# Fitting a helical minibinder to a DUF302 domain-containing protein

An exposed face of β-strands poses a mixed chemical problem. Its aromatic and aliphatic side chains can be shielded from water, but they lie among charged and polar groups that are costly to bury without a partner. The target here, a DUF302 domain-containing protein from Lactococcus, offered such a surface to an 81-residue minibinder. All structures and outcomes were computed, and none was measured experimentally.

Target sequence: MQETVCSELNNQMTQLDFILANFSESREYLEDGYYRVQDFGDGSYELEFSVAGYCGTFDSHPAIKFRMDAETKAVTFLLYRDMVASPIQFFKPETKKDQAFVQERFEQLLAKFYQAKHAN

Starting binder: SRRRVRRYFRKYRRFFRRRVRQYYRNGGRLNFRNLFPADLEMSPEDKEFLQALFIRLYQLQEAGDEEALRRLIDQIAGFVN

Folding the sequences together gives this model.
């Protein structure tokens, strides 16, 4: 009912708030790879899932940099990186098609982060 | 080392020359859409340098630091021209 609609909007914000509170800028290994959240202090953030790369490095799969409006909580995507993909994906999403692609991947990444801490 | 960095840029010379040309044709800006063509093959070790470099180029351009961006592009151009 009306509480369900409000709950859905709050669930997205609650999910992101949970992730920001429960992950750090140090990569944390959980079950299937490494999870990192970066807060740049200017309203922009990055969520990164990564797998082990060459010789102690990390391949983002993906990393999504975004800005969140402090008042509206609207998200604007700034940079999408997937170093596992072939070809490598590294782009600023400027077209509607690119933005829709990144939005879908962002929702999947949020769910992945959320589940990683609730499954463990 | 500068010698290893030079070899890296020359190994991917065609790719980097195109990005340098793009920068100058676009009035001093890179296009961060479709940066990597499907035919670019890169070793895992080289991918790490690529990522670090393009994150830096992205940061400089988004910050509007035109002088630092030009300096970095000119350094790349020096290796690949």

The starting binder used helix 3 and a preceding loop. Its Phe32, Leu35, Phe36, Phe54 and Ile55 gathered around target Phe90. Binder Lys47, Gln51 and Tyr58 made hydrogen bonds, while binder Arg33 and Glu62 formed salt bridges with target Asp98 and Lys92, respectively. Each step added substitutions to the best design so far and was judged against it.

## Step 1: R19L/R70E/G78R

Predicted affinity for the R19L/R70E/G78R variant went up, and it became the best design so far. Position 19 in helix 2 and positions 70 and 78 in helix 4 had no stable contact with the target before or after.

Elsewhere, binder Arg33 gained packing against target Phe91 and Asp98, and binder Gln51 gained a hydrogen bond to target Ser60. Binder Phe32 lost its backbone hydrogen bond, and Leu35 and Lys47 lost packing. The benefit was presumably indirect and could not be assigned to one substitution.

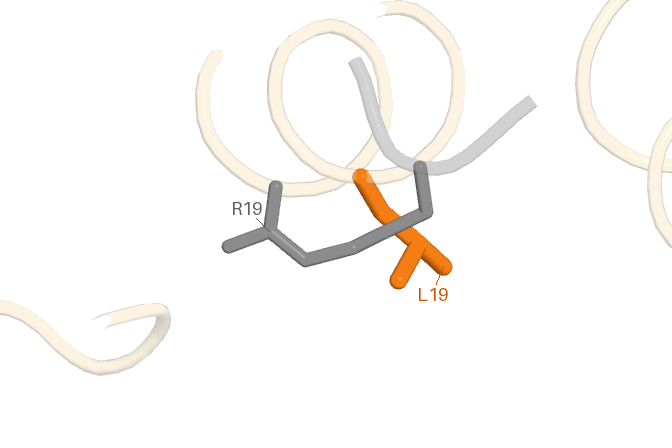
R19L, with the old side chain gray and the new one orange; target residues, blue in other close-ups, are too distant to appear. The close-ups each come from a single predicted structure, whose polar contacts are dashed; the text counts only contacts that most of the models share.

## Step 2: E45F/I55K

Under E45F/I55K, interaction with the target was predicted to be strongly disfavoured, and the pair was dropped. In helix 3, Phe45 rested on target Tyr54 as the glutamate had. Binder Ile55 had lain against target Arg81 and Phe90; lysine kept the Phe90 contact but brought a positive charge close to Arg81. Repulsion was therefore a plausible cause.

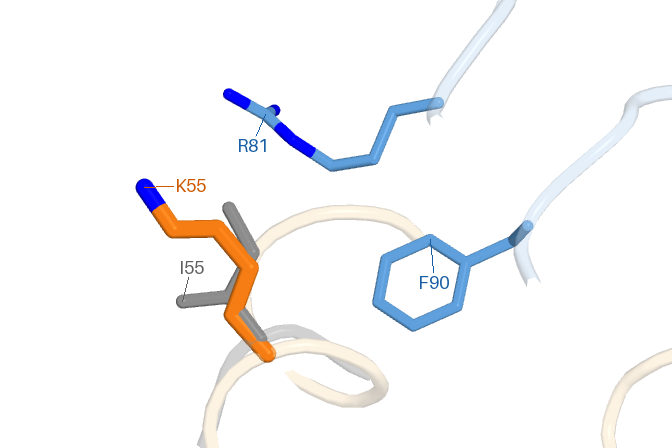
I55K beside target Arg81 and Phe90.

## Step 3: Q51Y/I55R/R56A

Q51Y/I55R/R56A left the design a much weaker predicted binder and was discarded. In helix 3, Gln51 had hydrogen-bonded to target Ser60 and Arg81, Ile55 had touched that same arginine, and Arg56 had lacked a regular partner. The variant could not be placed reliably, so crowding at 51 and charge repulsion at 55 remained conjectures.

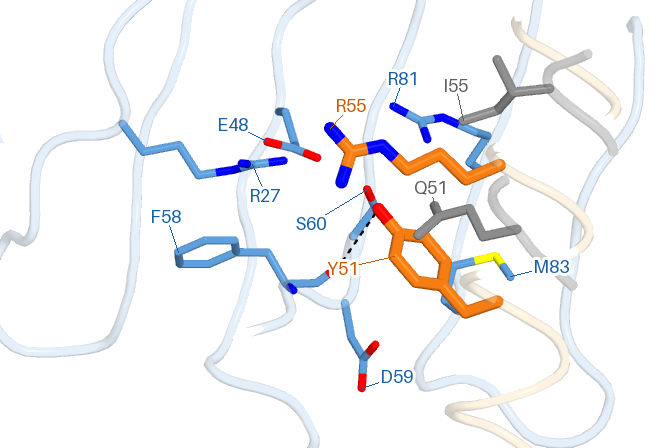
Q51Y/I55R among target residues including Phe58, Ser60, Arg81 and Met83.

## Step 4: F32Y/E45F/F54V

Against the target, the F32Y/E45F/F54V form was computed to perform far worse than the best design so far and was rejected. Binder Tyr32 in the loop and Val54 in helix 3 still met target Phe90, while Phe45 lay against target Thr57 instead of Tyr54. Binder Lys47 gained contacts with target Asp59 and Met83, and binder Arg33 lost packing against target Asp98. The small valine may have covered Phe90 less well, though its effect was not isolated.

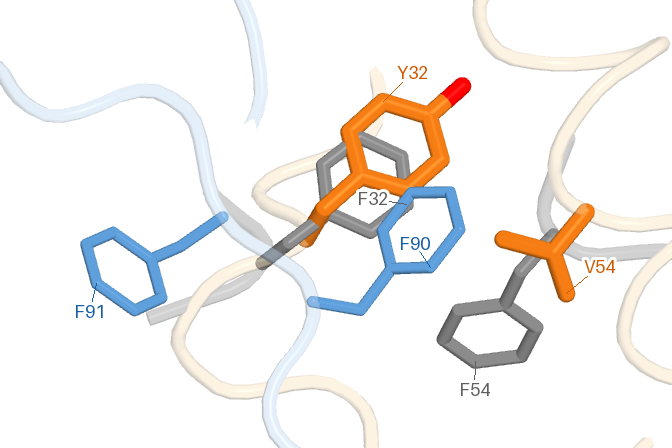
F32Y/F54V beside target Phe90 and Phe91.

## Step 5: R33M/A38E/Y58L

The R33M/A38E/Y58L variant's modelled engagement with the target faded sharply, and it was set aside. In the binder loop, Arg33 had paired with target Asp98, and Ala38 had made a backbone hydrogen bond to target Ser86. In helix 3, Tyr58 had bonded to the backbone of target Leu78 and covered Leu79 and Phe90. No trustworthy arrangement emerged, but methionine lacks arginine's charge and leucine lacks tyrosine's hydroxyl, so lost polar anchors may have contributed.

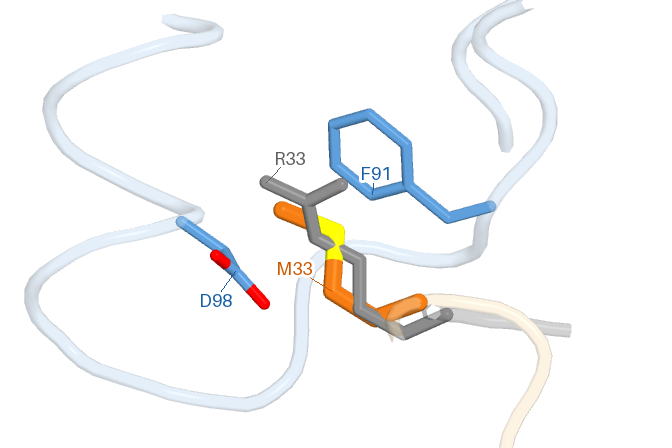
R33M beside target Phe91 and Asp98.

## Step 6: K47N/L50I

Predicted affinity for K47N/L50I went down steeply, and neither substitution was kept. In helix 3, Lys47 had hydrogen-bonded to the backbone of target Met83, and Leu50 had grazed target Met83 and Ile88. Neither replacement held a lasting contact, and the binder shifted on the target. Asparagine may have been too short to reach, or the β-branched isoleucine may have altered the fit.

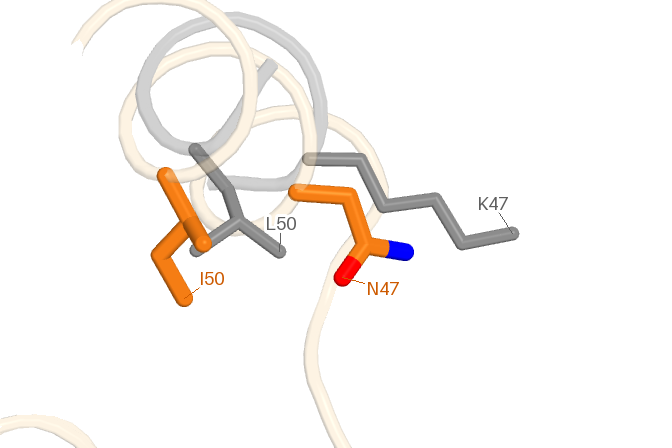
K47N/L50I, with the old binder laid onto the new pose and no target residue near enough to draw.

## Step 7: L50Y/I55V

Under L50Y/I55V, binding was expected to be heavily disfavoured, so the earlier design stood. These helix 3 substitutions enlarged a residue that had only brushed target Met83 and Ile88, and shortened one seated against target Arg81 and Phe90. Crowding or lost packing was conceivable, but the variant's placement was too uncertain to tell.

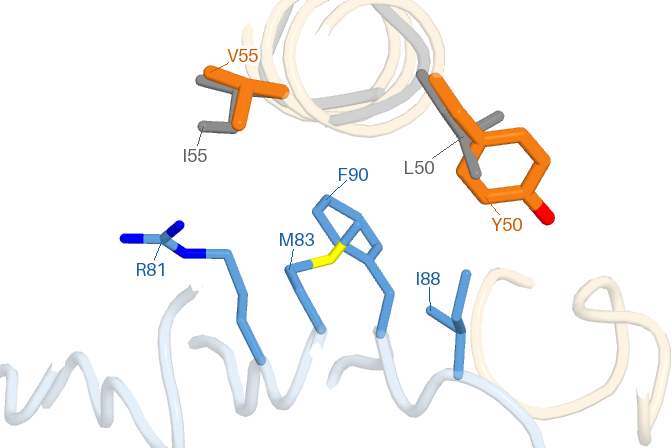
L50Y/I55V laid onto the earlier design's pose, with target Arg81, Met83, Ile88 and Phe90.

## Step 8: Y8F/K47S/Q75E

Y8F/K47S/Q75E made the design a weaker binder in the prediction and was not carried forward. Position 8 in helix 1 and position 75 in helix 4 had no persistent target contacts in either form. Binder Ser47 only skimmed target Asp59 and Met83, without lysine's hydrogen bond to the Met83 backbone. As with asparagine, this suggested that position 47 benefited from a long donor.

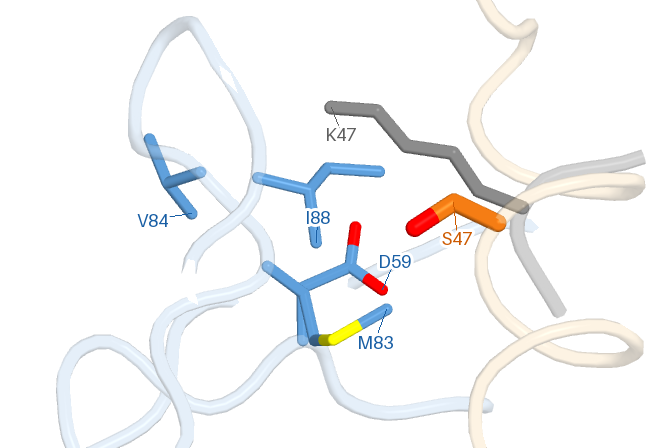
K47S with target Asp59, Met83, Val84 and Ile88.

## Step 9: F15L/Q51V

The F15L/Q51V form was predicted to perform better than the best design so far and replaced it. Position 15 in helix 2 made no stable target contact with either side chain. Binder Val51 kept the packing against target Met83 but gave up glutamine's hydrogen bonds to Ser60 and Arg81, while binder Lys47 gained a salt bridge to target Asp59.

Interface hydrogen bonds replace bonds to water, so losing them can cost less than it appears. Either substitution could have supplied the gain.

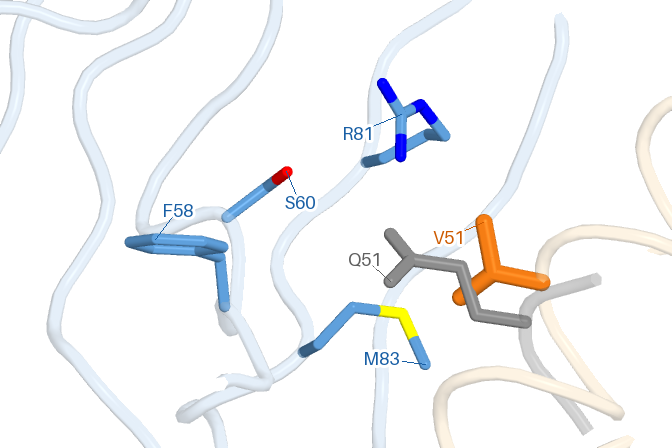
Q51V with target Phe58, Ser60, Arg81 and Met83.

## Step 10: F54L/R78E

The F54L/R78E variant's predicted engagement faded, and it was dropped. Binder Leu54 still touched target Phe90, but neighbouring binder Ile55 lost contact with target Arg81. Position 78 remained without a firm partner. The aromatic ring at 54 may have helped seat helix 3, although the charge reversal could also have mattered.

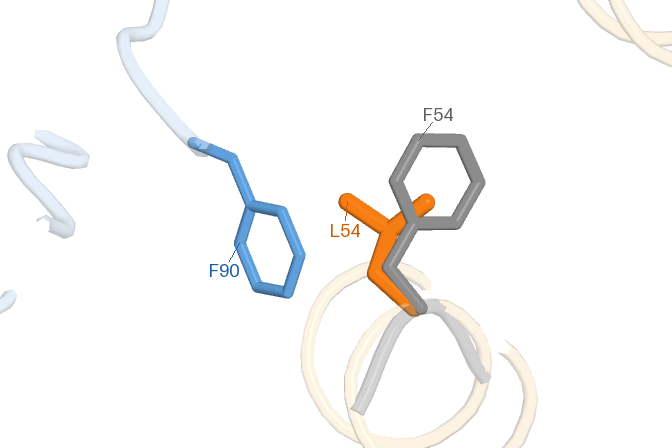
F54L beside target Phe90.

## Step 11: F36Y/E45F

Computed affinity for F36Y/E45F fell greatly, and the pair was rejected. Binder Phe36 had reached from the loop to target Ile88 and Phe90, whereas tyrosine retained only Ile88. Binder Phe45 settled against target Tyr54, which glutamate had only brushed in the parent design. The added hydroxyl at 36 may have displaced the ring from a nonpolar niche.

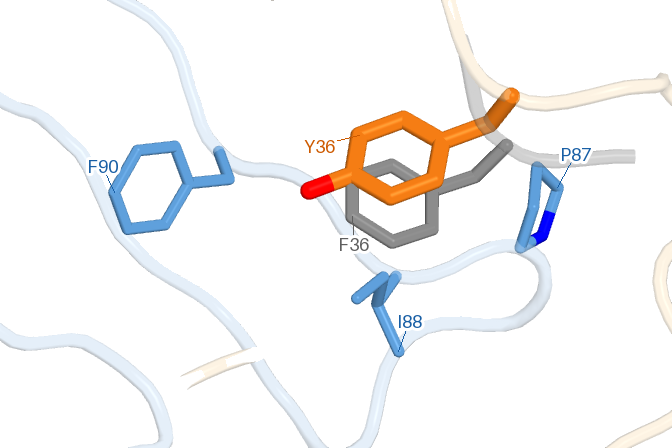
F36Y with target Pro87, Ile88 and Phe90.

## Step 12: F36W/P44F

Under F36W/P44F, the modelled interaction was strongly disfavoured, and the variant was discarded. Like tyrosine, binder Trp36 kept target Ile88 and lost Phe90. In helix 3, Phe44 contacted target Tyr54 as proline had. The repeated loss suggested that larger rings fitted poorly at 36, though replacing proline might have carried its own cost.

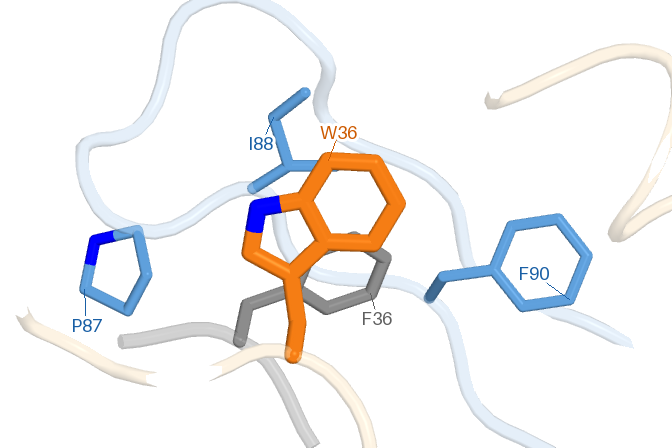
F36W with target Pro87, Ile88 and Phe90.

## Step 13: V51Q/R78G

V51Q/R78G left the design a stronger predicted binder, and it became the best design so far. Both substitutions restored starting residues. Binder Gln51 recovered its hydrogen bonds to target Ser60 and Arg81 while still lying against Met83; Gly78, like the arginine, had no settled target contact.

Those bonds offered a reasonable explanation, and F15L might then have accounted for the gain in step 9. However, glutamine and valine were never compared alone.

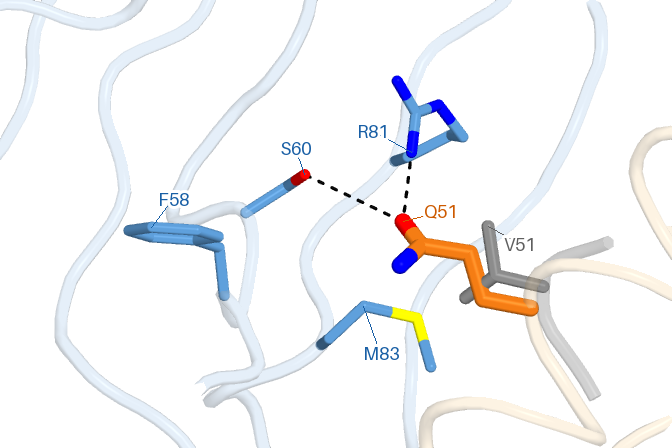
V51Q with target Phe58, Ser60, Arg81 and Met83.

## Step 14: Q51Y/F54L

In the calculations, Q51Y/F54L performed far worse than the best design so far and was not kept. Binder Tyr51 preserved the hydrogen bonds to target Ser60 and Arg81 and added packing against Arg81, while binder Leu54 still met target Phe90. The contacts did not explain the loss.

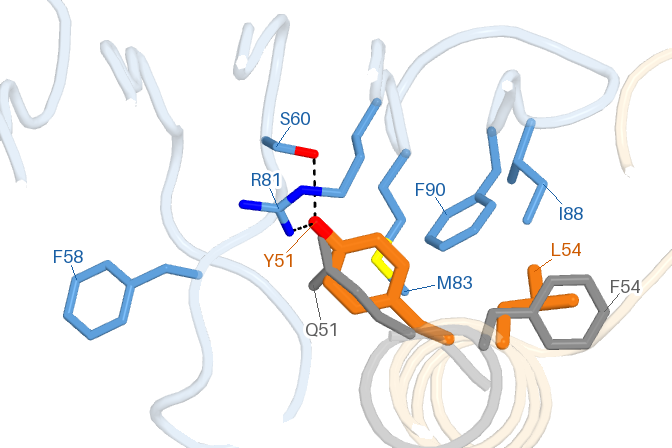
Q51Y/F54L with target residues including Ser60, Arg81, Met83 and Phe90.

## Step 15: F54L/I55Y

The F54L/I55Y variant's engagement was expected to fade, and it was set aside. Both binder positions retained their target partners, and Tyr55 also reached target Leu79. The decline was consistent with a cost of F54L, shared with steps 10 and 14, which left tyrosine's own effect unresolved.

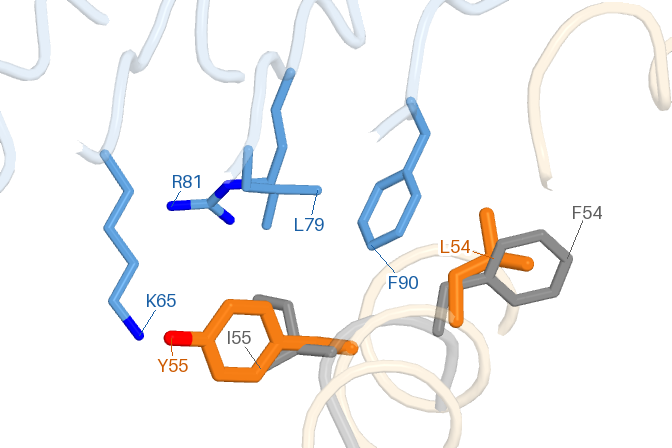
F54L/I55Y with target Lys65, Leu79, Arg81 and Phe90.

## Step 16: Q51Y/A52K

Predicted affinity for Q51Y/A52K dropped sharply, and the pair was rejected. Binder Tyr51 bonded to target Arg81 and lay against Arg81 and Met83, but lost the bond to Ser60. Its helix 3 neighbour at 52 held no lasting contact in either form. Because the step 14 variant had fared as badly with the Ser60 bond intact, tyrosine's bulk seemed a likelier common cause.

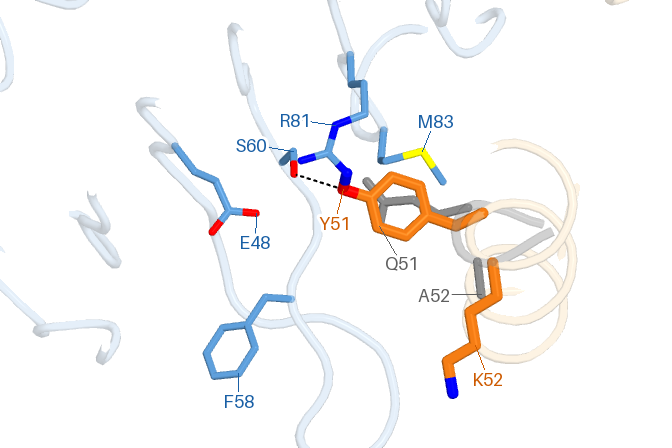
Q51Y/A52K with target Glu48, Phe58, Ser60, Arg81 and Met83.

## Step 17: F36Y/E45W/I55F

Under F36Y/E45W/I55F, interaction was computed to be greatly disfavoured, and the variant was dropped. Binder Tyr36 again lost target Phe90, and Trp45 met target Thr57 instead of Tyr54. Binder Phe55 touched target Leu79 in place of Arg81 and Phe90. Withdrawing both positions 36 and 55 from Phe90 probably contributed.

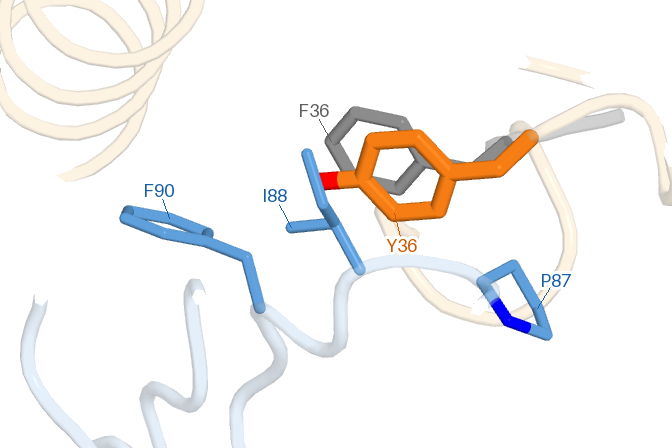
F36Y beside target Pro87, Ile88 and Phe90.

## The resulting design and what the target wants

The best design overall came from step 13. It differed from the start by F15L/R19L/R70E and was predicted to bind far better, with a confidently modelled interface. None of these residues made steady contact with the target, so they may have acted through the binder's fold or overall charge.

Final binder: SRRRVRRYFRKYRRLFRRLVRQYYRNGGRLNFRNLFPADLEMSPEDKEFLQALFIRLYQLQEAGDEEALERLIDQIAGFVN

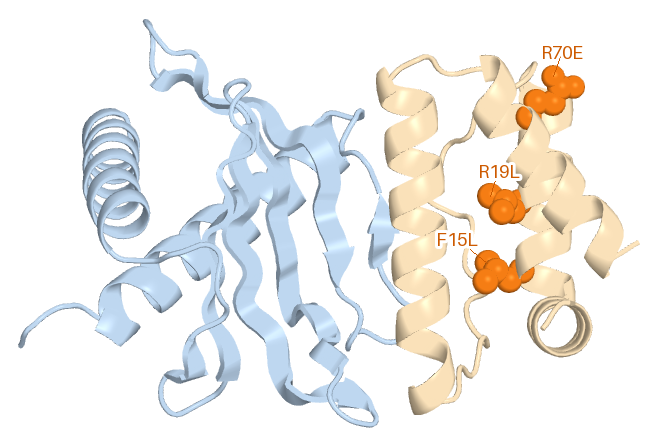
The final complex, with the target pale blue, the binder pale orange and the F15L/R19L/R70E side chains as orange spheres.

The predictions favoured a nonpolar cluster around target Phe90, with phenylalanine at binder positions 32, 36 and 54 and isoleucine at 55. Around it they favoured polar side chains with the reach to meet specific partners: binder Lys47 for the backbone of target Met83, Gln51 for target Ser60 and Arg81, and Tyr58 for the backbone of target Leu78. Valine also appeared tolerable at 51. Binder Arg33 and Glu62 supplied charges complementary to target Asp98 and Lys92, although Glu62 was never varied.

The predictions disfavoured variants with a positive charge at binder position 55, larger rings at 36, tyrosine at 51, or smaller side chains at 47 and 54. Added aromatics at 44 or 45 never accompanied a gain. Since every step combined substitutions, these preferences remained inferences, best supported where the same pattern recurred.